Nanobody changes at the interface with a Helicobacter transcriptional terminator

The target, a nucleic acid binding transcriptional terminator from Helicobacter: MKKEKSVIVRFYSAKSIRMCITCKNRFLQSKLIRFKAGETKLSPYNGIGRSFYICNECLIKPKTVNHIKKYIKHNEDIKEQLKEITQIWQVSKK

The starting nanobody: QVQLVESGGGSVQAGGSLRLSCAASGTIFDIYPMGWFRQAPGKEREGVAALNSFTDTTYYADSVKGRFTVSLDNAKNTVYLQMNSLKPEDTALYYCAAARGVVRRILDPEEYTYWGQGTQVTVSA

Modelled complex:
């Protein structure tokens, strides 16, 4: 119980750092695109369950498709799904 | 390393048209976002139009929608900005820019790393 409370306080007050699954570099979570893990289709994170992250530069790399395959169950059309998610993620306004 | 060279600027009367060109060289590929930005005297640099060849999408500032069109010629590594129905408020120094990877705010100049020297567009009343 005290261990969970200490972990919650540390997590709550610290900047979130996550790893890009492709390049393995660490970034602030705000500089990464977050995806839902364990699904049969690549999808944006929906707030529930496990997730994984890809940085802006690796998102366009061909090898990233192979890394994504480790996190989803069915992997047809990953490249097209990735383009669709990226398009929704990008905005023309601040 | 990426080099960007703009051309096609000039002076026109209001209602006229111009086409800007941005020739890219170096290690640039279609998958980098490319955009057009402009800066009028005494104002901050602002995004005008951008193209993301990874998603095959284009983005426009509200002030230019329906008048400006951004396009890419892959064979020539050249991005164009077709500017129609020009207004005096479009008068500015126009820059081509490119970014590393995908950017969230595609019309935000802070997101872009490579910049051309600019080409002047002047629209008289």
């Amino acid at each position: 119980m005290k261990k969970e409370k200490s972990v919650i306080v540390r997590f709550y007050s610290a900047k979130s750092i996550r790893m890009c699954i492709t390049c393995k570099n660490r970034f602030l979570q705000s500089k990464l695109i977050r995806f839902k893990a364990g699904e049969t289709k690549l999808s944006p994170y929906n707030g529930i369950g496990r997730s994984f992250y890809i940085c802006n530069e690796c998102l366009i790399k061909p090898k990233t498709v192979n890394h994504i395959k480790k996190y989803i169950k069915h992997n047809e059309d990953i490249k097209e799904q990735l383009k669709e998610i990226t398009q929704i993620w990008q905005v023309s306004k601040k | 390393q990426v080099q960007l060279v703009e051309s096609g600027g000039g002076s026109v009367q209001a209602g006229g048209s111009l086409r800007l060109s941005c020739a890219a060289s170096g290690t640039i590929f279609d998958i980098y976002p490319m955009g057009w930005f402009r800066q009028a005297p005494g104002k901050e640099r602002e995004g005008v139009a951008a193209l993301n060849s990874f998603t095959d999408t284009t983005y426009y500032a509200d002030s230019v929608k329906g008048r400006f069109t951004v396009s890419l010629d892959n064979a020539k590594n050249t991005v164009y900005l077709q500017m129609n129905s020009l207004k005096p408020e479009d008068t500015a120094l126009y820059y081509c820019a490119a970014a590393r990877g995908v950017v969230r705010r595609i019309l935000d100049p802070e997101e872009y790393t490579y910049w051309g020297q600019g080409t002047q567009v002047t629209v008289s009343a």

The site combines a largely helical patch, including target L59, I60 and K79 to W89, with the tail from Q90 to K94. Numbering is sequential along each chain, without an antibody scheme. All structures and binding effects are computed, not measured, and may be mistaken.

The first variant changes T to Y at position 55 in CDR2 and I to V at 106 in CDR3, and is predicted to bind much more tightly. Threonine rests against target K83, T86 and Q87; tyrosine lies along K79, L82 and K83 and hydrogen-bonds to the target's L59 backbone. Valine loses a backbone bond to target V91, so tyrosine seems the likelier contributor, though neither change is isolated. Both are kept.

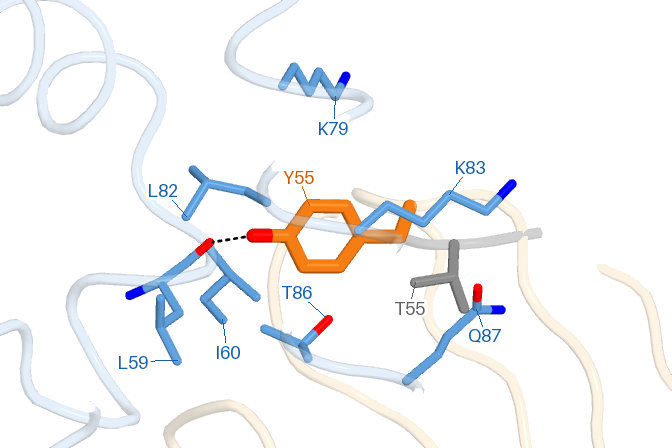
T to Y at 55 beside target L59, L82 and K83, with the old side chain gray, the new orange and the target blue. These views use one predicted model apiece and draw its polar contacts as dashes; a bond that most other predictions lack is treated as absent in the text.

Changing Y to R at 55, G to N at 101 and L to I at 107 makes predicted affinity much lower. No reliable pose emerges. Arginine may be repelled by target K79 and K83, but the two CDR3 changes could also matter.

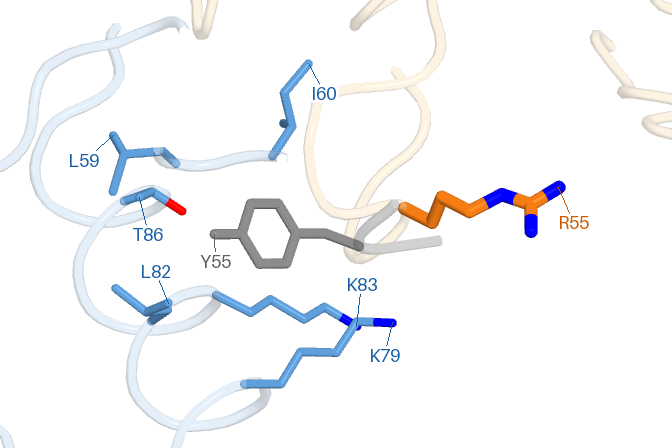
Y to R at 55, overlaid on the earlier pose near target K79 and K83.

V to P at 103 in CDR3 is predicted to stabilize the complex, and is kept. Both residues make a backbone hydrogen bond to target Q90, so proline may help by stiffening the loop. Binder P33 also gains contact with target I60.

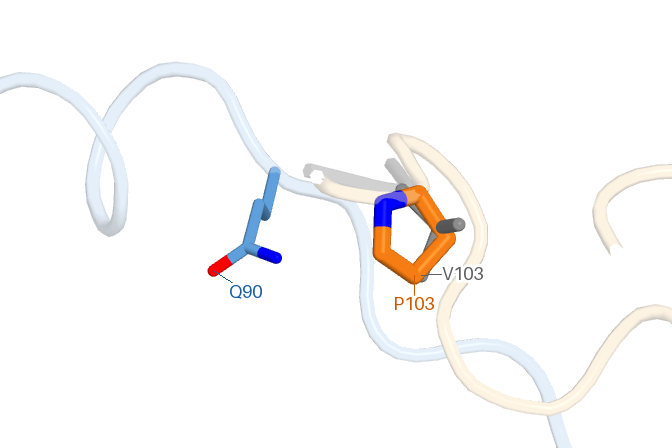
V to P at 103 beside target Q90.

With Y to G at 59 in CDR2 and P to V at 103, predicted binding is much weaker. Both positions lose hydrogen bonds to target Q90, and binder V102 slips off T86 and Q90. Undoing the proline probably explains part of the drop.

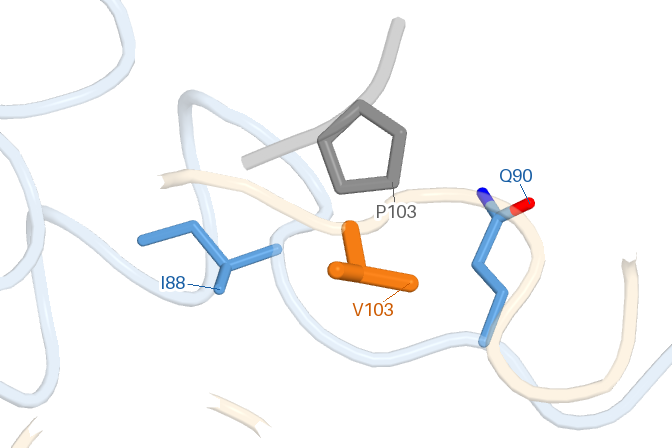
P to V at 103 near target I88 and Q90.

Y to S at 55 with G to P at 101 is predicted to destabilize the complex greatly, leaving no dependable pose. Serine lacks tyrosine's reach, and proline may distort the backbone near target N56 and E57.

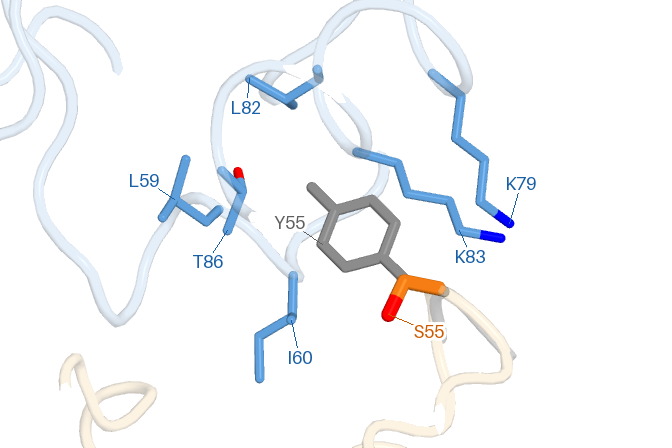
Y to S at 55, overlaid on the earlier pose near target L59 and K83.

The next variant combines F to V at 54, R to Y at 100 and G to L at 101; predicted affinity is far lower. Its placement is uncertain, but it gives up a CDR2 ring that covers target I60 and P62, and the CDR3 charge that pairs with target E57.

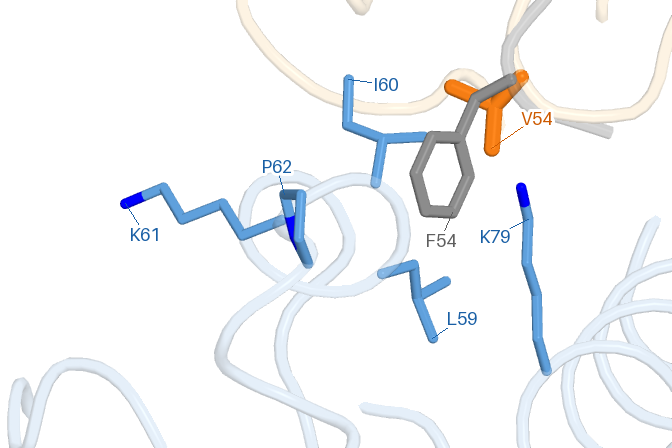
F to V at 54, overlaid on the earlier pose near target I60 and P62.

Together, F to S at 29, Y to L at 59 and V to L at 102 give higher predicted affinity. Binder L102 keeps valine's contacts and adds target I60 and W89, suggesting a fuller hydrophobic fit. Binder position 59 trades a hydrogen bond to target Q90 for contact with S92, while position 29 in CDR1 has no steady partner before or after. All three carry forward.

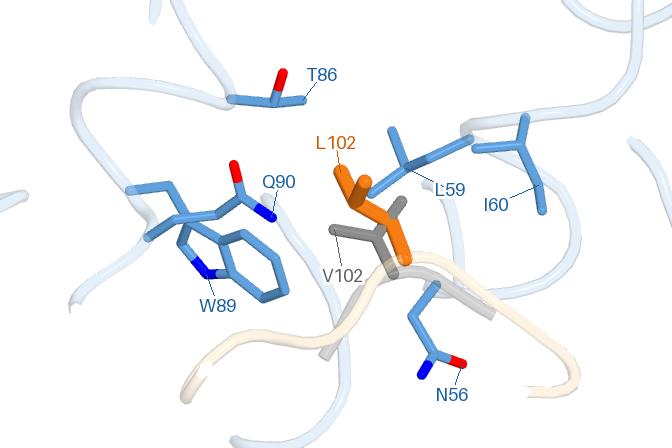
V to L at 102 among target L59, I60, T86 and W89.

A variant with I to L at 31, F to Y at 54 and V to G at 106 is predicted to bind more weakly. In the best design so far, binder V106 makes backbone bonds to target V91 and S92; glycine loses them, perhaps through flexibility. Binder Y54 retains most of phenylalanine's contacts, and position 31 in CDR1 stops grazing target I60.

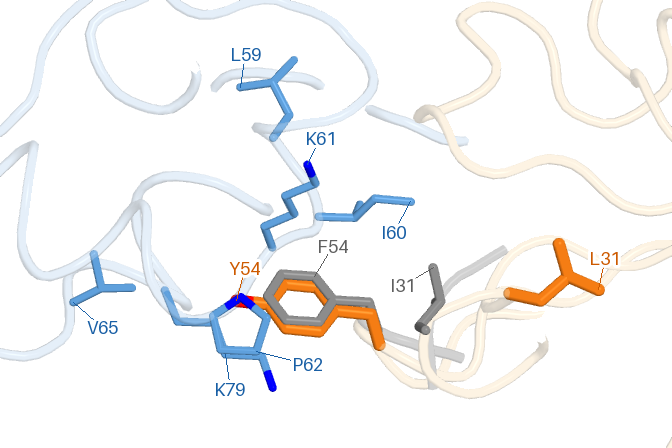
F to Y at 54 and I to L at 31 near target I60, P62 and K79.

Predicted affinity is much lower with L to V at 102 and P to V at 103. Binder V102 keeps its bonds to target N56, but its packing shrinks to target L59 alone, and the bond from 103 to target Q90 disappears.

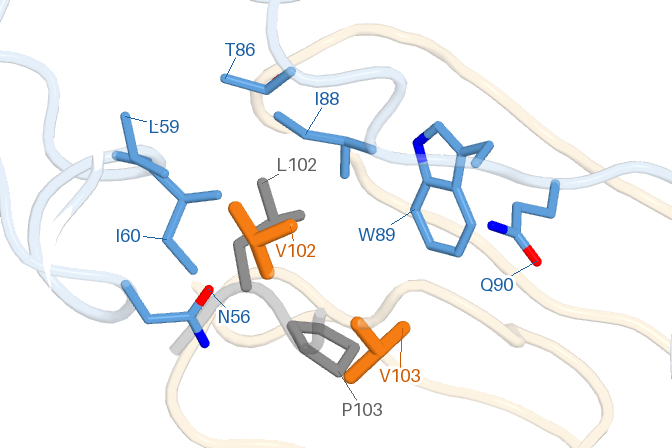
L to V at 102 and P to V at 103 near target L59, W89 and Q90.

T to Q at 57, L to V at 102 and R to Y at 104 are together predicted to destabilize the complex. Glutamine meets target K83, but valine no longer reaches I60 or W89. Tyrosine preserves the backbone pairing with target V91 while losing arginine's hydrogen bond to the W89 backbone.

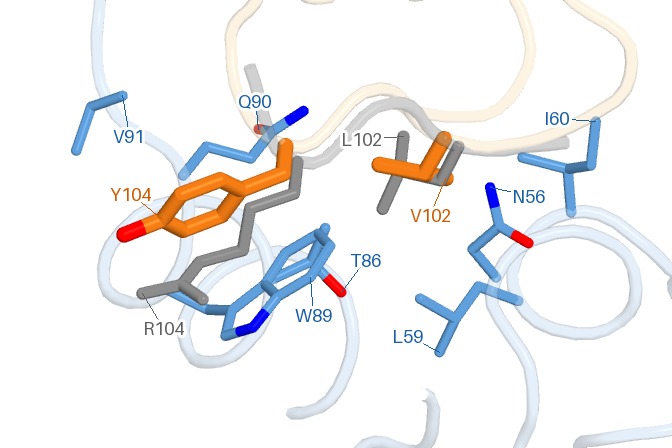
L to V at 102 and R to Y at 104 near target I60, W89 and V91.

On its own, Y to L at 55 lowers predicted affinity. Leucine only brushes target L82 and K83 and has no hydroxyl to offer the target's L59 backbone. Hydrophobicity alone appears insufficient here.

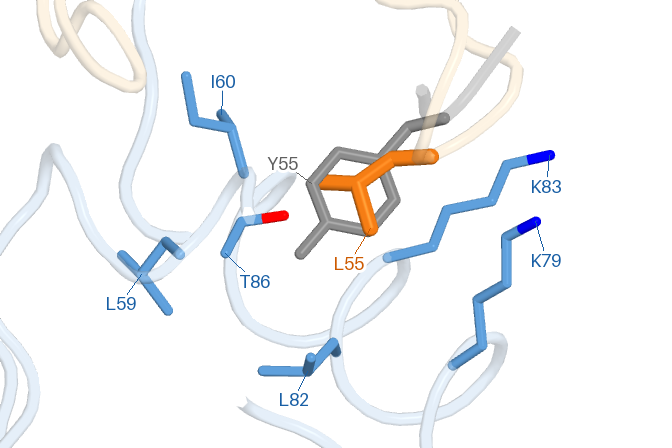
Y to L at 55 near target L59, L82 and K83.

With D to Q at 108 in CDR3, the nanobody is predicted to bind more weakly. Glutamine bonds to the backbone of target K94, which aspartate hardly contacts, but binder R105 loses target V91 and K93, and binder V106 loses its V91 bond. A negative charge may also suit this lysine-rich tail.

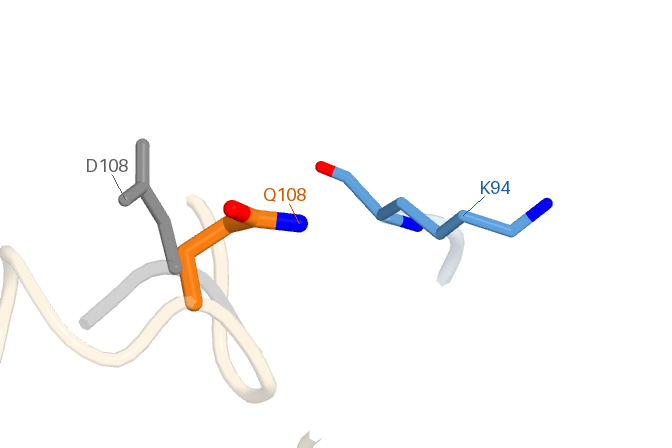
D to Q at 108 beside target K94.

Y to W at 55 plus L to A at 102 gives much lower predicted affinity and no trustworthy pose. Tryptophan may be too bulky for tyrosine's place, and alanine too small to cover target L59, I60 and W89.

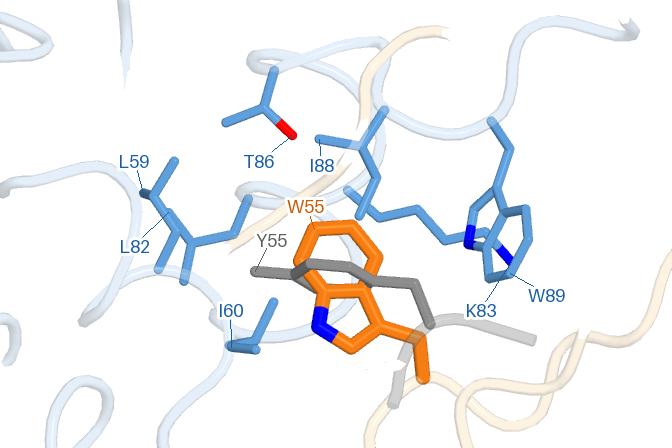
Y to W at 55 near target L59, L82 and K83.

Changing G to Q at 101 and D to E at 108 is predicted to destabilize the complex strongly. Glutamine presses against target N56 and E57, which glycine only skims, and may displace its neighbors: binder R100 loses packing with E57, and binder L102 a bond to N56. Glutamate keeps the charge at 108 but finds no steady partner.

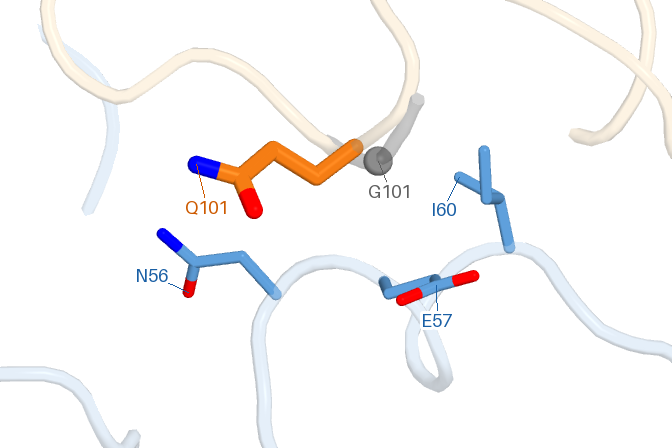
G to Q at 101 beside target N56, E57 and I60.

The variant with Y to L at 55, L to Y at 59 and L to I at 102 is predicted to bind far more weakly. Binder L55 moves toward target T86 and Q87, while binder F54 leaves K61 and P62. Isoleucine, branched nearer the backbone, misses target W89. Binder Y59 regains its bond to target Q90, apparently without compensating.

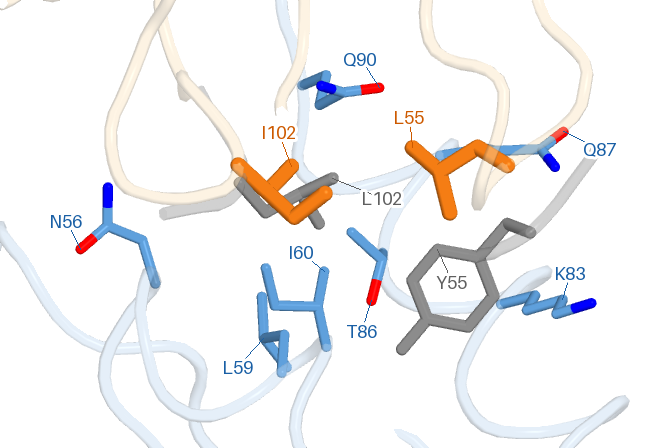
L to I at 102 and Y to L at 55 near target I60, T86 and Q87.

Predicted affinity is lower for Y to H at 55. Histidine makes hydrogen bonds along target K83, T86, Q87 and Q90 but loses the one to target L59, and binder F54 again leaves K61 and P62. Where this side chain anchors seems to matter more than adding polar contacts.

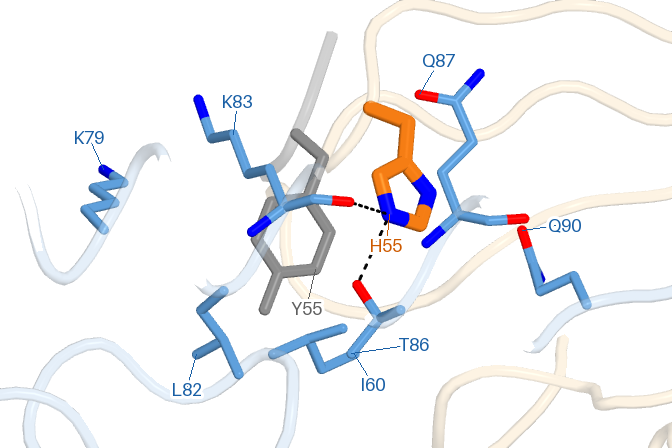
Y to H at 55 near target K83, T86, Q87 and Q90.

L to Q at 102 is predicted to weaken binding greatly. The bonds to target N56 survive, but contacts with I60, W89 and Q90 go, as do the bonds from binder R104 to target W89 and V91. A polar amide probably suits this hydrophobic patch poorly.

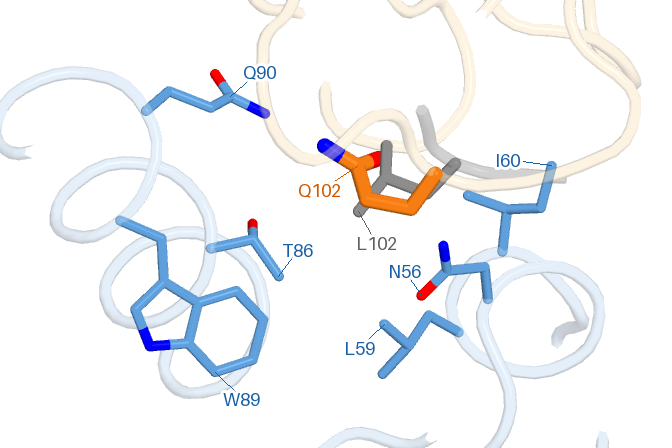
L to Q at 102 among target L59, I60, T86 and W89.

Combining F to V at 54, Y to R at 55 and L to M at 102 makes predicted affinity much lower. Without a credible pose, contacts cannot settle the cause, though both CDR2 rings that touch target I60 are gone.

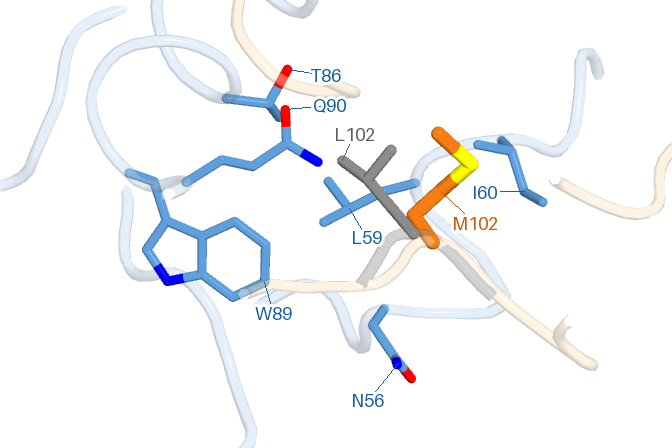
L to M at 102, overlaid on the earlier pose near target L59, I60 and W89.

The best design overall carries S29, Y55, L59, L102, P103 and V106. It has a confidently modelled interface and is predicted to bind much more tightly than the start.

Its sequence: QVQLVESGGGSVQAGGSLRLSCAASGTISDIYPMGWFRQAPGKEREGVAALNSFYDTTLYADSVKGRFTVSLDNAKNTVYLQMNSLKPEDTALYYCAAARGLPRRVLDPEEYTYWGQGTQVTVSA

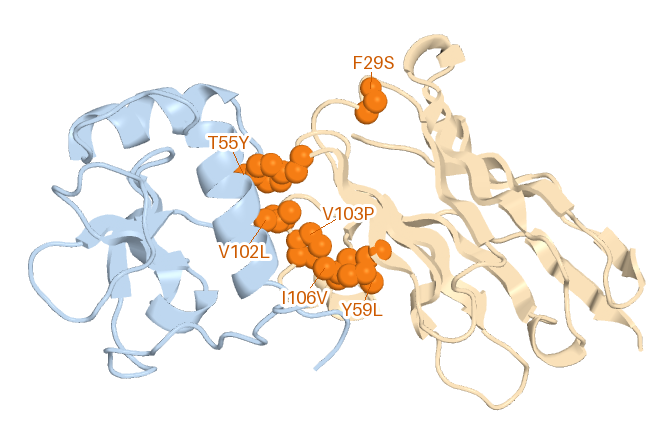
The final complex, with the target pale blue, the binder pale orange and side chains changed from the start as orange spheres.

Against this target, the predictions favor a binder with tyrosine at 55, whose ring meets target I60, L82 and K83 while its hydroxyl reaches the target's L59 backbone. They also favor leucine at 102 to cover the hydrophobic patch, proline at 103 and aspartate at 108. Single changes support each of these choices. Contacts and combined changes suggest keeping an aromatic ring at 54, arginine at 100 opposite target E57, and backbone pairing from binder 104, 106 and 107 to target V91 and S92.

The predictions disfavor leucine or histidine at 55 and polar glutamine at 102. Smaller residues at 102, glycine at 106 and replacements for binder G101 also look risky, though these appear only alongside other changes.